Engineer: What surface of the target does this binder cover?

Analyst: Mostly the exposed face of a helix, with nearby residues on either side, in an HpcH/HpaI aldolase/citrate lyase domain-containing protein from Betaproteobacteria. The structures are models, so every effect on binding is a prediction rather than a measurement.

Engineer: The target sequence is: MTSLPTNTFKQALAANRPLIGLWCNFAFLPTVEALAHAGFDWLLLDMEHTQSNLDTISTQLLALRGTPSAAVVRVPSNDMADVKRLLDAGTTNLMIPNIRSAAEAAEAVSYTRFAPEGLRGVAGSTRGGGYTRYKDYMARANDEIALVLQIESREALEELDAICRVPGVDAVFIGPSDLAASLGHRGQPGHPVVQAAISKAIAIGKAAGKAVGILTVDGKGEPYLEQGATMVGVGSDLHLLVAAADALAARFKMSV

The starting 93-residue minibinder is: MSEEQKEKADEAAEFIVKMFQEINKLAFKELGKPTEEEKERVVELAKKLDKIMKLLLDLTEETAEEQDKAYEEYKAEAEEEAEKLKEAIERRR

This is the structural model for those sequences.
Amino acid sequence: MTSLPTNTFKQALAANRPLIGLWCNFAFLPTVEALAHAGFDWLLLDMEHTQSNLDTISTQLLALRGTPSAAVVRVPSNDMADVKRLLDAGTTNLMIPNIRSAAEAAEAVSYTRFAPEGLRGVAGSTRGGGYTRYKDYMARANDEIALVLQIESREALEELDAICRVPGVDAVFIGPSDLAASLGHRGQPGHPVVQAAISKAIAIGKAAGKAVGILTVDGKGEPYLEQGATMVGVGSDLHLLVAAADALAARFKMSV
Amino acid sequence: MSEEQKEKADEAAEFIVKMFQEINKLAFKELGKPTEEEKERVVELAKKLDKIMKLLLDLTEETAEEQDKAYEEYKAEAEEEAEKLKEAIERRR
């Protein structure tokens, strides 16, 4: 009761458990709350490509409290202040976009850790510290954070083994759309060269003992699961809503 | 690039895809818990296949003949490394 909760999402990543998730593009509390019980292991609360800010993320974190779905928050960038504020707000699972080197990975790790392990400013009177109620917060906070680094460029692929070996990295996550663009195949994540890069990233991450993730919005996650990827996003709230709405409308346009 | 050059590039990319998919399935999904030797050999195989991937990303009409020759050399190196890795995996069965 007075202890910092164990990060079971982090433990599942380390155990190579398949974790199926969904992207939340609308950044809207009611859709997050509705999706919390759909059976996804994690929901991506995105700050990079949405209108979300700290206030809206904080309400979405509350909606997931006590539900089966873990919150994973994608920060806008690899930024010390954004990471600190989200951790103080009670975020424990972070996704950092566009990591391209071991040095950038090490910076991301340092932003999540109190001294002497990192650069995070010490605070325990926050939601993250249970508003002073977690008696072990200062001793355990650094160890209960899951850090997921997005690999989405040619440069990142070339440095991937080094990135994966940075202490404190829990997973690497493949961004197939940006990776395809970086490889000269914008809009074609299915291109054989892009698929080769994805399979390489899985091999290297798994060989380094790290969880590997990827997003596919078409629901076809099985090919990546068969290769040992375990943090697999299989769609988004936006695509689910739009596809269902389009299909429903089309039923009455073609028949009438 | 000519249509023939595009077809060759796609075949080379598919060779890389099939190689990584096979190794990933065997080493990480089916058997799980790879040995330290297997982990090291996966990295070495990735380095061999990276030579091919770099050829594909940098392919131009002016260098196509030299790249075809380099591709055949790199493919043979990757196939040799893949066989060593598959033999290591089979010893675990």

The first round is Met53Phe. Binder Met53 rests on target Ala196 and Ala197. Does the variant bind more poorly than the starting design, our reference?

Analyst: Yes, far more poorly by prediction, so the reference stands. Phe53 keeps only Ala197, and binder Asn24 loses its hydrogen bond to the backbone of target Ser199. A rigid ring probably fits this spot less well than flexible methionine.

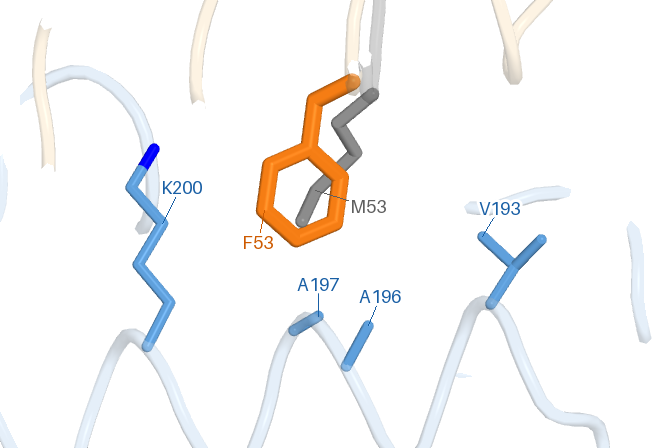
Met53Phe near target Ala196 and Ala197, with the old side chain gray, the new one orange and target residues blue. Each close-up shows one of several predicted models, with close polar atoms joined by dashes; the text goes by what most predictions agree on, which may be fewer bonds.

Engineer: Next is Lys39Arg/Asp50Asn. Binder Lys39 touches target Ala207, and Asp50 forms a salt bridge with target Lys200. Does this variant hold on more tightly?

Analyst: Seemingly not; its predicted grip loosens greatly, and both edits are dropped. Arg39 adds target Ala208 but approaches the like-charged Arg165, while Asn50 reduces the salt bridge to a hydrogen bond. Binder Asp58 also loses its bridge to target Arg154. Either edit could be responsible.

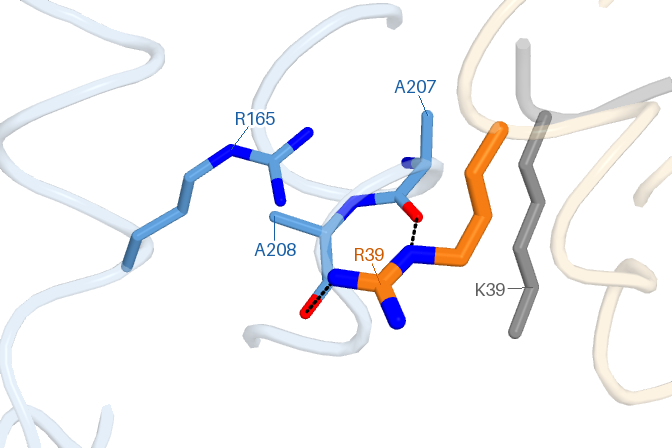
Lys39Arg near target Arg165, Ala207 and Ala208.

Engineer: Binder Asn24 hydrogen-bonds to the target's Ser199 backbone and Gln227, and touches Ala203. In the model, does Asn24Gly tighten or loosen the complex?

Analyst: It loosens the modelled complex sharply and is discarded. Gly24 only grazes target Glu226 and Gln227. Losing the amide's hydrogen bonds probably matters, and glycine may also destabilize the binder's helix.

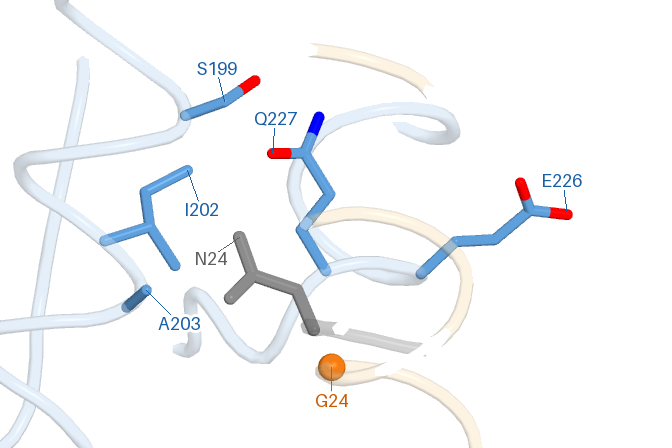
Asn24Gly near target Ser199, Ala203 and Gln227.

Engineer: Binder Ala46 sits against target Ile204, and Leu57 against Arg154 and Leu183. Tell me whether Ala46Leu/Leu57Gln affects binding.

Analyst: It seems to: predicted binding weakens greatly, so neither edit stays. The model cannot place this binder reliably, leaving its new contacts unknown. Leucine might crowd Ile204, or polar glutamine might suit Leu183 poorly.

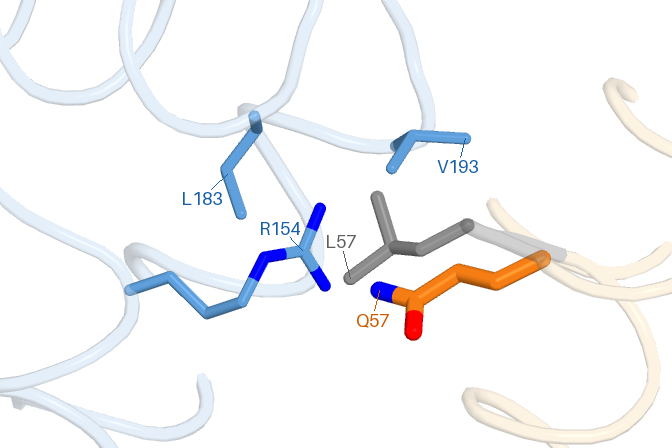
Leu57Gln near target Arg154, Leu183 and Val193.

Engineer: Binder Lys29 lies against target Glu226. Predict the effect of Lys29Val on complex formation.

Analyst: Complex formation is predicted to be favored, and this becomes the reference. Val29 rests on target Gln227 instead. The lysine has no salt bridge to give up, so a compact nonpolar group may simply sit better here.

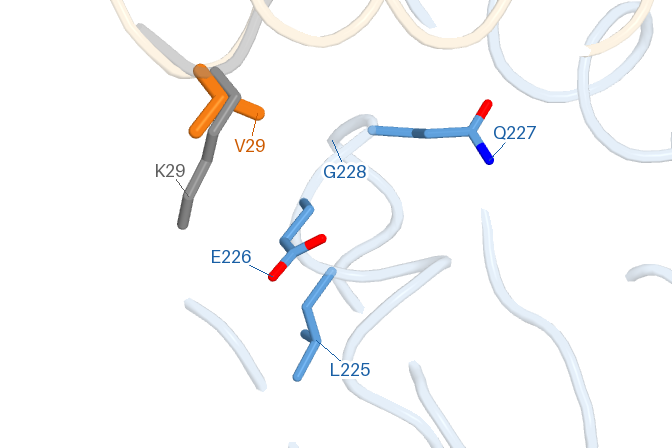
Lys29Val near target Glu226 and Gln227.

Engineer: Binder Val17 touches target Gln195 and Ala196, while Phe20 covers Ser199, Lys200 and Ala203. After Val17Ala/Phe20Tyr, does binding go down?

Analyst: No, predicted binding goes up, and both edits join the reference. Ala17 keeps only Ala196, and Tyr20 covers the same residues as phenylalanine. Binder Met53 and Leu56 actually lose some contact. The contacts don't explain the gain, and neither edit can take the credit alone.

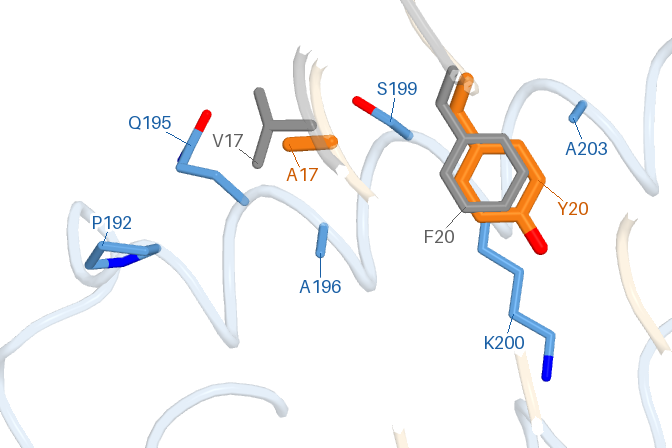
Val17Ala/Phe20Tyr near target Gln195, Ala196, Ser199, Lys200 and Ala203.

Engineer: Neither Leu26 nor Gln67 of the binder touches the target consistently. Is Leu26Lys/Gln67Phe a poorer binder than the reference?

Analyst: No, it is predicted to bind more strongly, and the pair is carried forward. The new residues also make no lasting target contact. An effect on the binder's own fold is possible, but the interface offers no explanation.

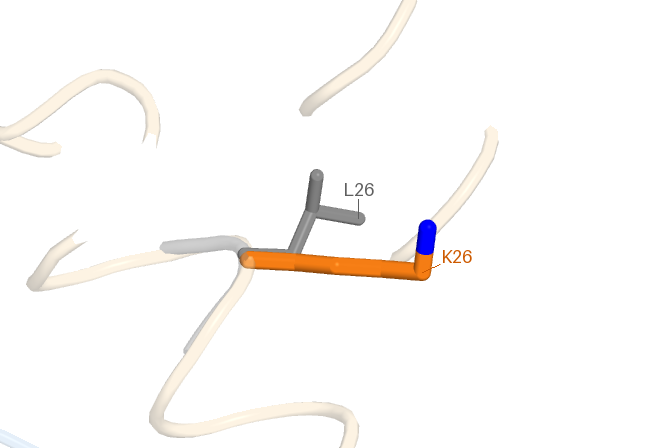
Leu26Lys, with no target residue close enough to be drawn.

Engineer: Binder Asp10 grazes target His191 and Pro192, and Phe28 spans Ala203, Lys206 and Ala207. Does Asp10Arg/Phe28Leu hold on more tightly?

Analyst: Seemingly not; its predicted grip loosens, and the reference is unchanged. Arg10 settles against Pro192, but Leu28 retains only Ala203. The smaller side chain's reduced coverage is a plausible cause, though the arginine may contribute.

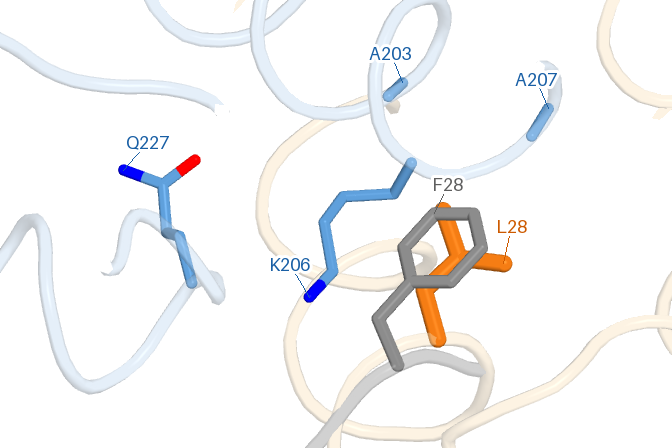
Phe28Leu near target Ala203, Lys206 and Ala207.

Engineer: Binder Asp10 again skims target His191 and Pro192, and Ala17 touches Ala196. Does Asp10Asn/Ala17Glu tighten or loosen the modelled complex?

Analyst: Neither; it is about the same, so the edits are not kept. Asn10 meets Pro192, and Glu17 reaches target Gln195 as well as Ala196. Both positions appear tolerant, unless the edits offset each other.

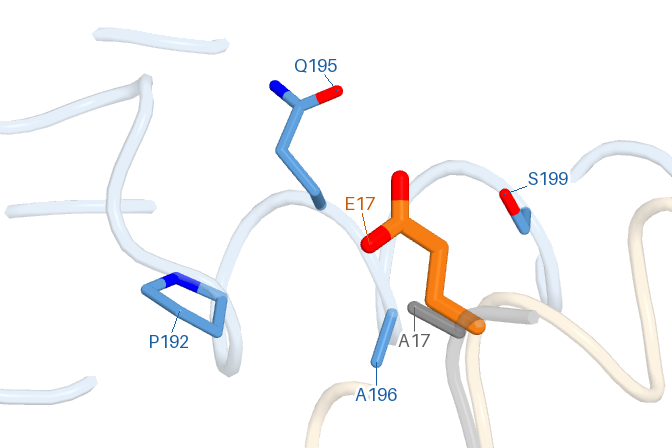
Ala17Glu near target Gln195 and Ala196.

Engineer: Binder Lys25 only brushes target Glu226 and Gln227. Tell me whether Lys25Met affects binding.

Analyst: It doesn't appear to in the prediction, and lysine stays. Met25 just skims Glu226. This position probably lies too far toward the edge for its charge to matter much.

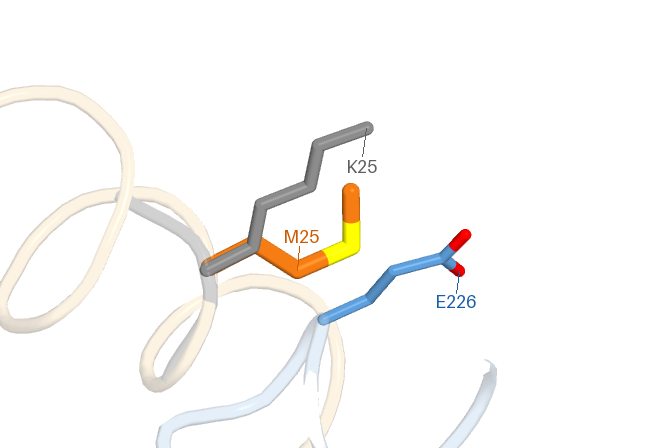
Lys25Met near target Glu226.

Engineer: Binder Tyr20 covers target Ser199, Lys200 and Ala203, and Asn24 hydrogen-bonds to Ser199 and Gln227. What do you predict for Tyr20Leu/Asn24Leu?

Analyst: Complex formation is predicted to be disfavored, so the pair is set aside. Leu20 hardly reaches Ser199. Leu24 touches Ser199, Ala203 and Gln227, but its side chain cannot hydrogen-bond. Losing the ring, the amide or both probably outweighs small contacts gained elsewhere.

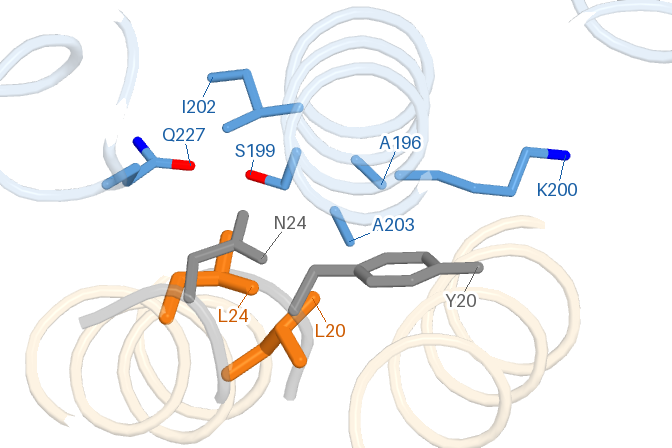
Tyr20Leu/Asn24Leu near target Ser199, Lys200, Ala203 and Gln227.

Engineer: Binder Gln21 leans on target Gln227. After Gln21Glu, does binding go down?

Analyst: No, predicted binding stays level, and the reference keeps glutamine. Glu21 makes the same contact, suggesting that a similar shape serves with or without the charge.

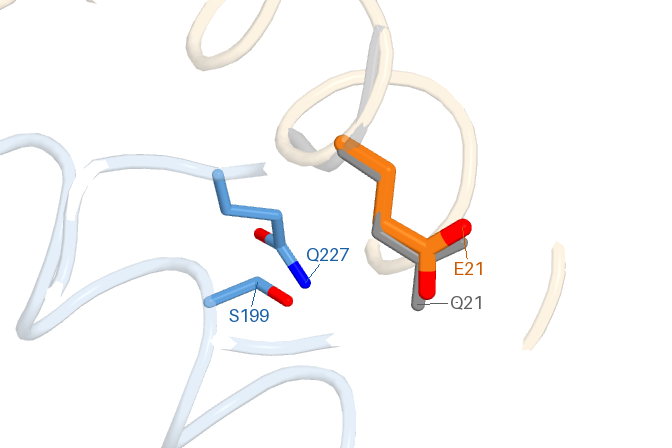
Gln21Glu near target Ser199 and Gln227.

Engineer: Binder Tyr20 lies across target Ser199, Lys200 and Ala203, and Met53 touches Ala196. Does Tyr20Asp/Met53Val bind more poorly than the reference?

Analyst: Yes, much more poorly by prediction, and it is not adopted. Asp20 keeps only Ser199, and Val53 merely grazes target Val193. Binder Lys47 gains a salt bridge to target Asp161, but other nonpolar contacts disappear. Both shorter side chains probably leave the target helix underpacked.

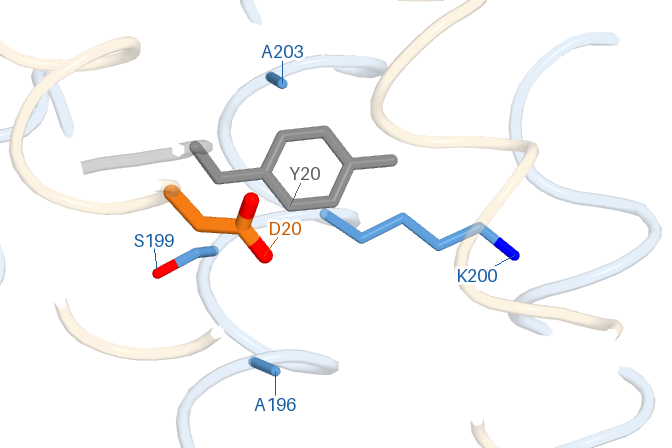
Tyr20Asp near target Ser199, Lys200 and Ala203.

Engineer: Take Tyr20Glu alone, replacing the binder's ring over target Ser199, Lys200 and Ala203. Does it hold on more tightly?

Analyst: Seemingly not; the predicted grip loosens, and tyrosine stays. Glu20 touches Ser199 and Lys200 without forming a salt bridge, and loses Ala203. Together with the leucine and aspartate variants, this suggests the site prefers a broad aromatic surface.

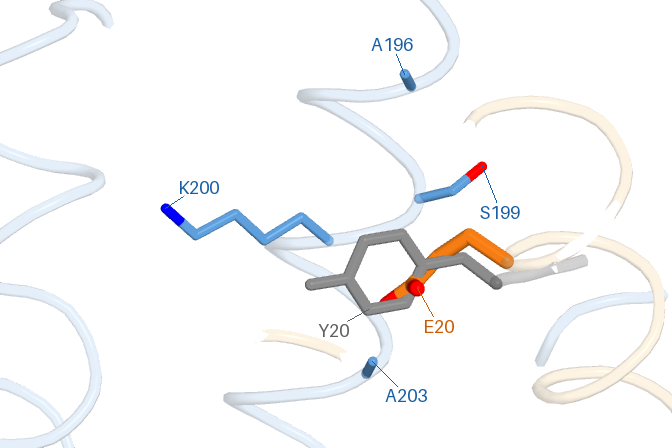
Tyr20Glu near target Ser199, Lys200 and Ala203.

Engineer: Which design is best overall?

Analyst: The one carrying Val17Ala/Phe20Tyr/Leu26Lys/Lys29Val/Gln67Phe. It is predicted to bind far better than the start, with a confidently modelled interface.

Its sequence is: MSEEQKEKADEAAEFIAKMYQEINKKAFVELGKPTEEEKERVVELAKKLDKIMKLLLDLTEETAEEFDKAYEEYKAEAEEEAEKLKEAIERRR

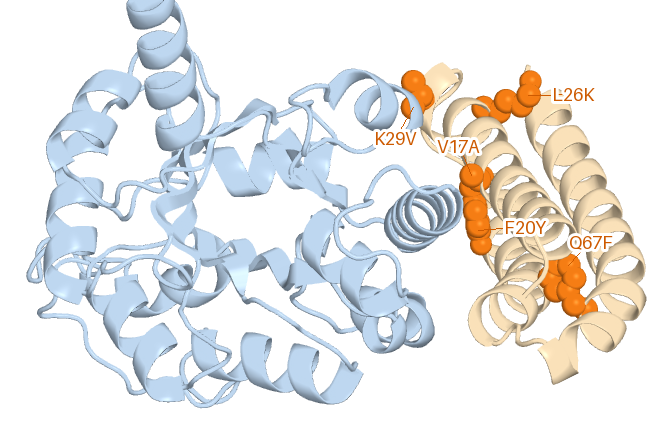
The final complex, with the target pale blue, the binder pale orange and side chains that differ from the start as orange spheres.

Engineer: So what does this target want from a binder?

Analyst: The predictions favor nonpolar coverage of its alanine-rich helix, supported by well-placed polar groups. On the binder's first helix, that means an aromatic ring at 20 over target Ser199, Lys200 and Ala203, asparagine at 24 bonding to Ser199 and Gln227, and valine at 29 beside Gln227. Phenylalanine at 28 probably helps by reaching Lys206 and Ala207.

On the second helix, they favor methionine at 53 against target Ala196. The best design also keeps binder Ala46 against Ile204, Leu57 against Leu183, and Asp50 and Asp58 paired with Lys200 and Arg154, though none of these is edited alone. Binder positions 10, 17, 21 and 25 look more forgiving.

The predictions argue against glutamate at 20, glycine at 24 and phenylalanine at 53. Less certainly, since the edits come in pairs, they discourage shrinking 28 or 53, enlarging 46, making 57 polar, neutralizing 50, or bringing positive charge close to target Arg165.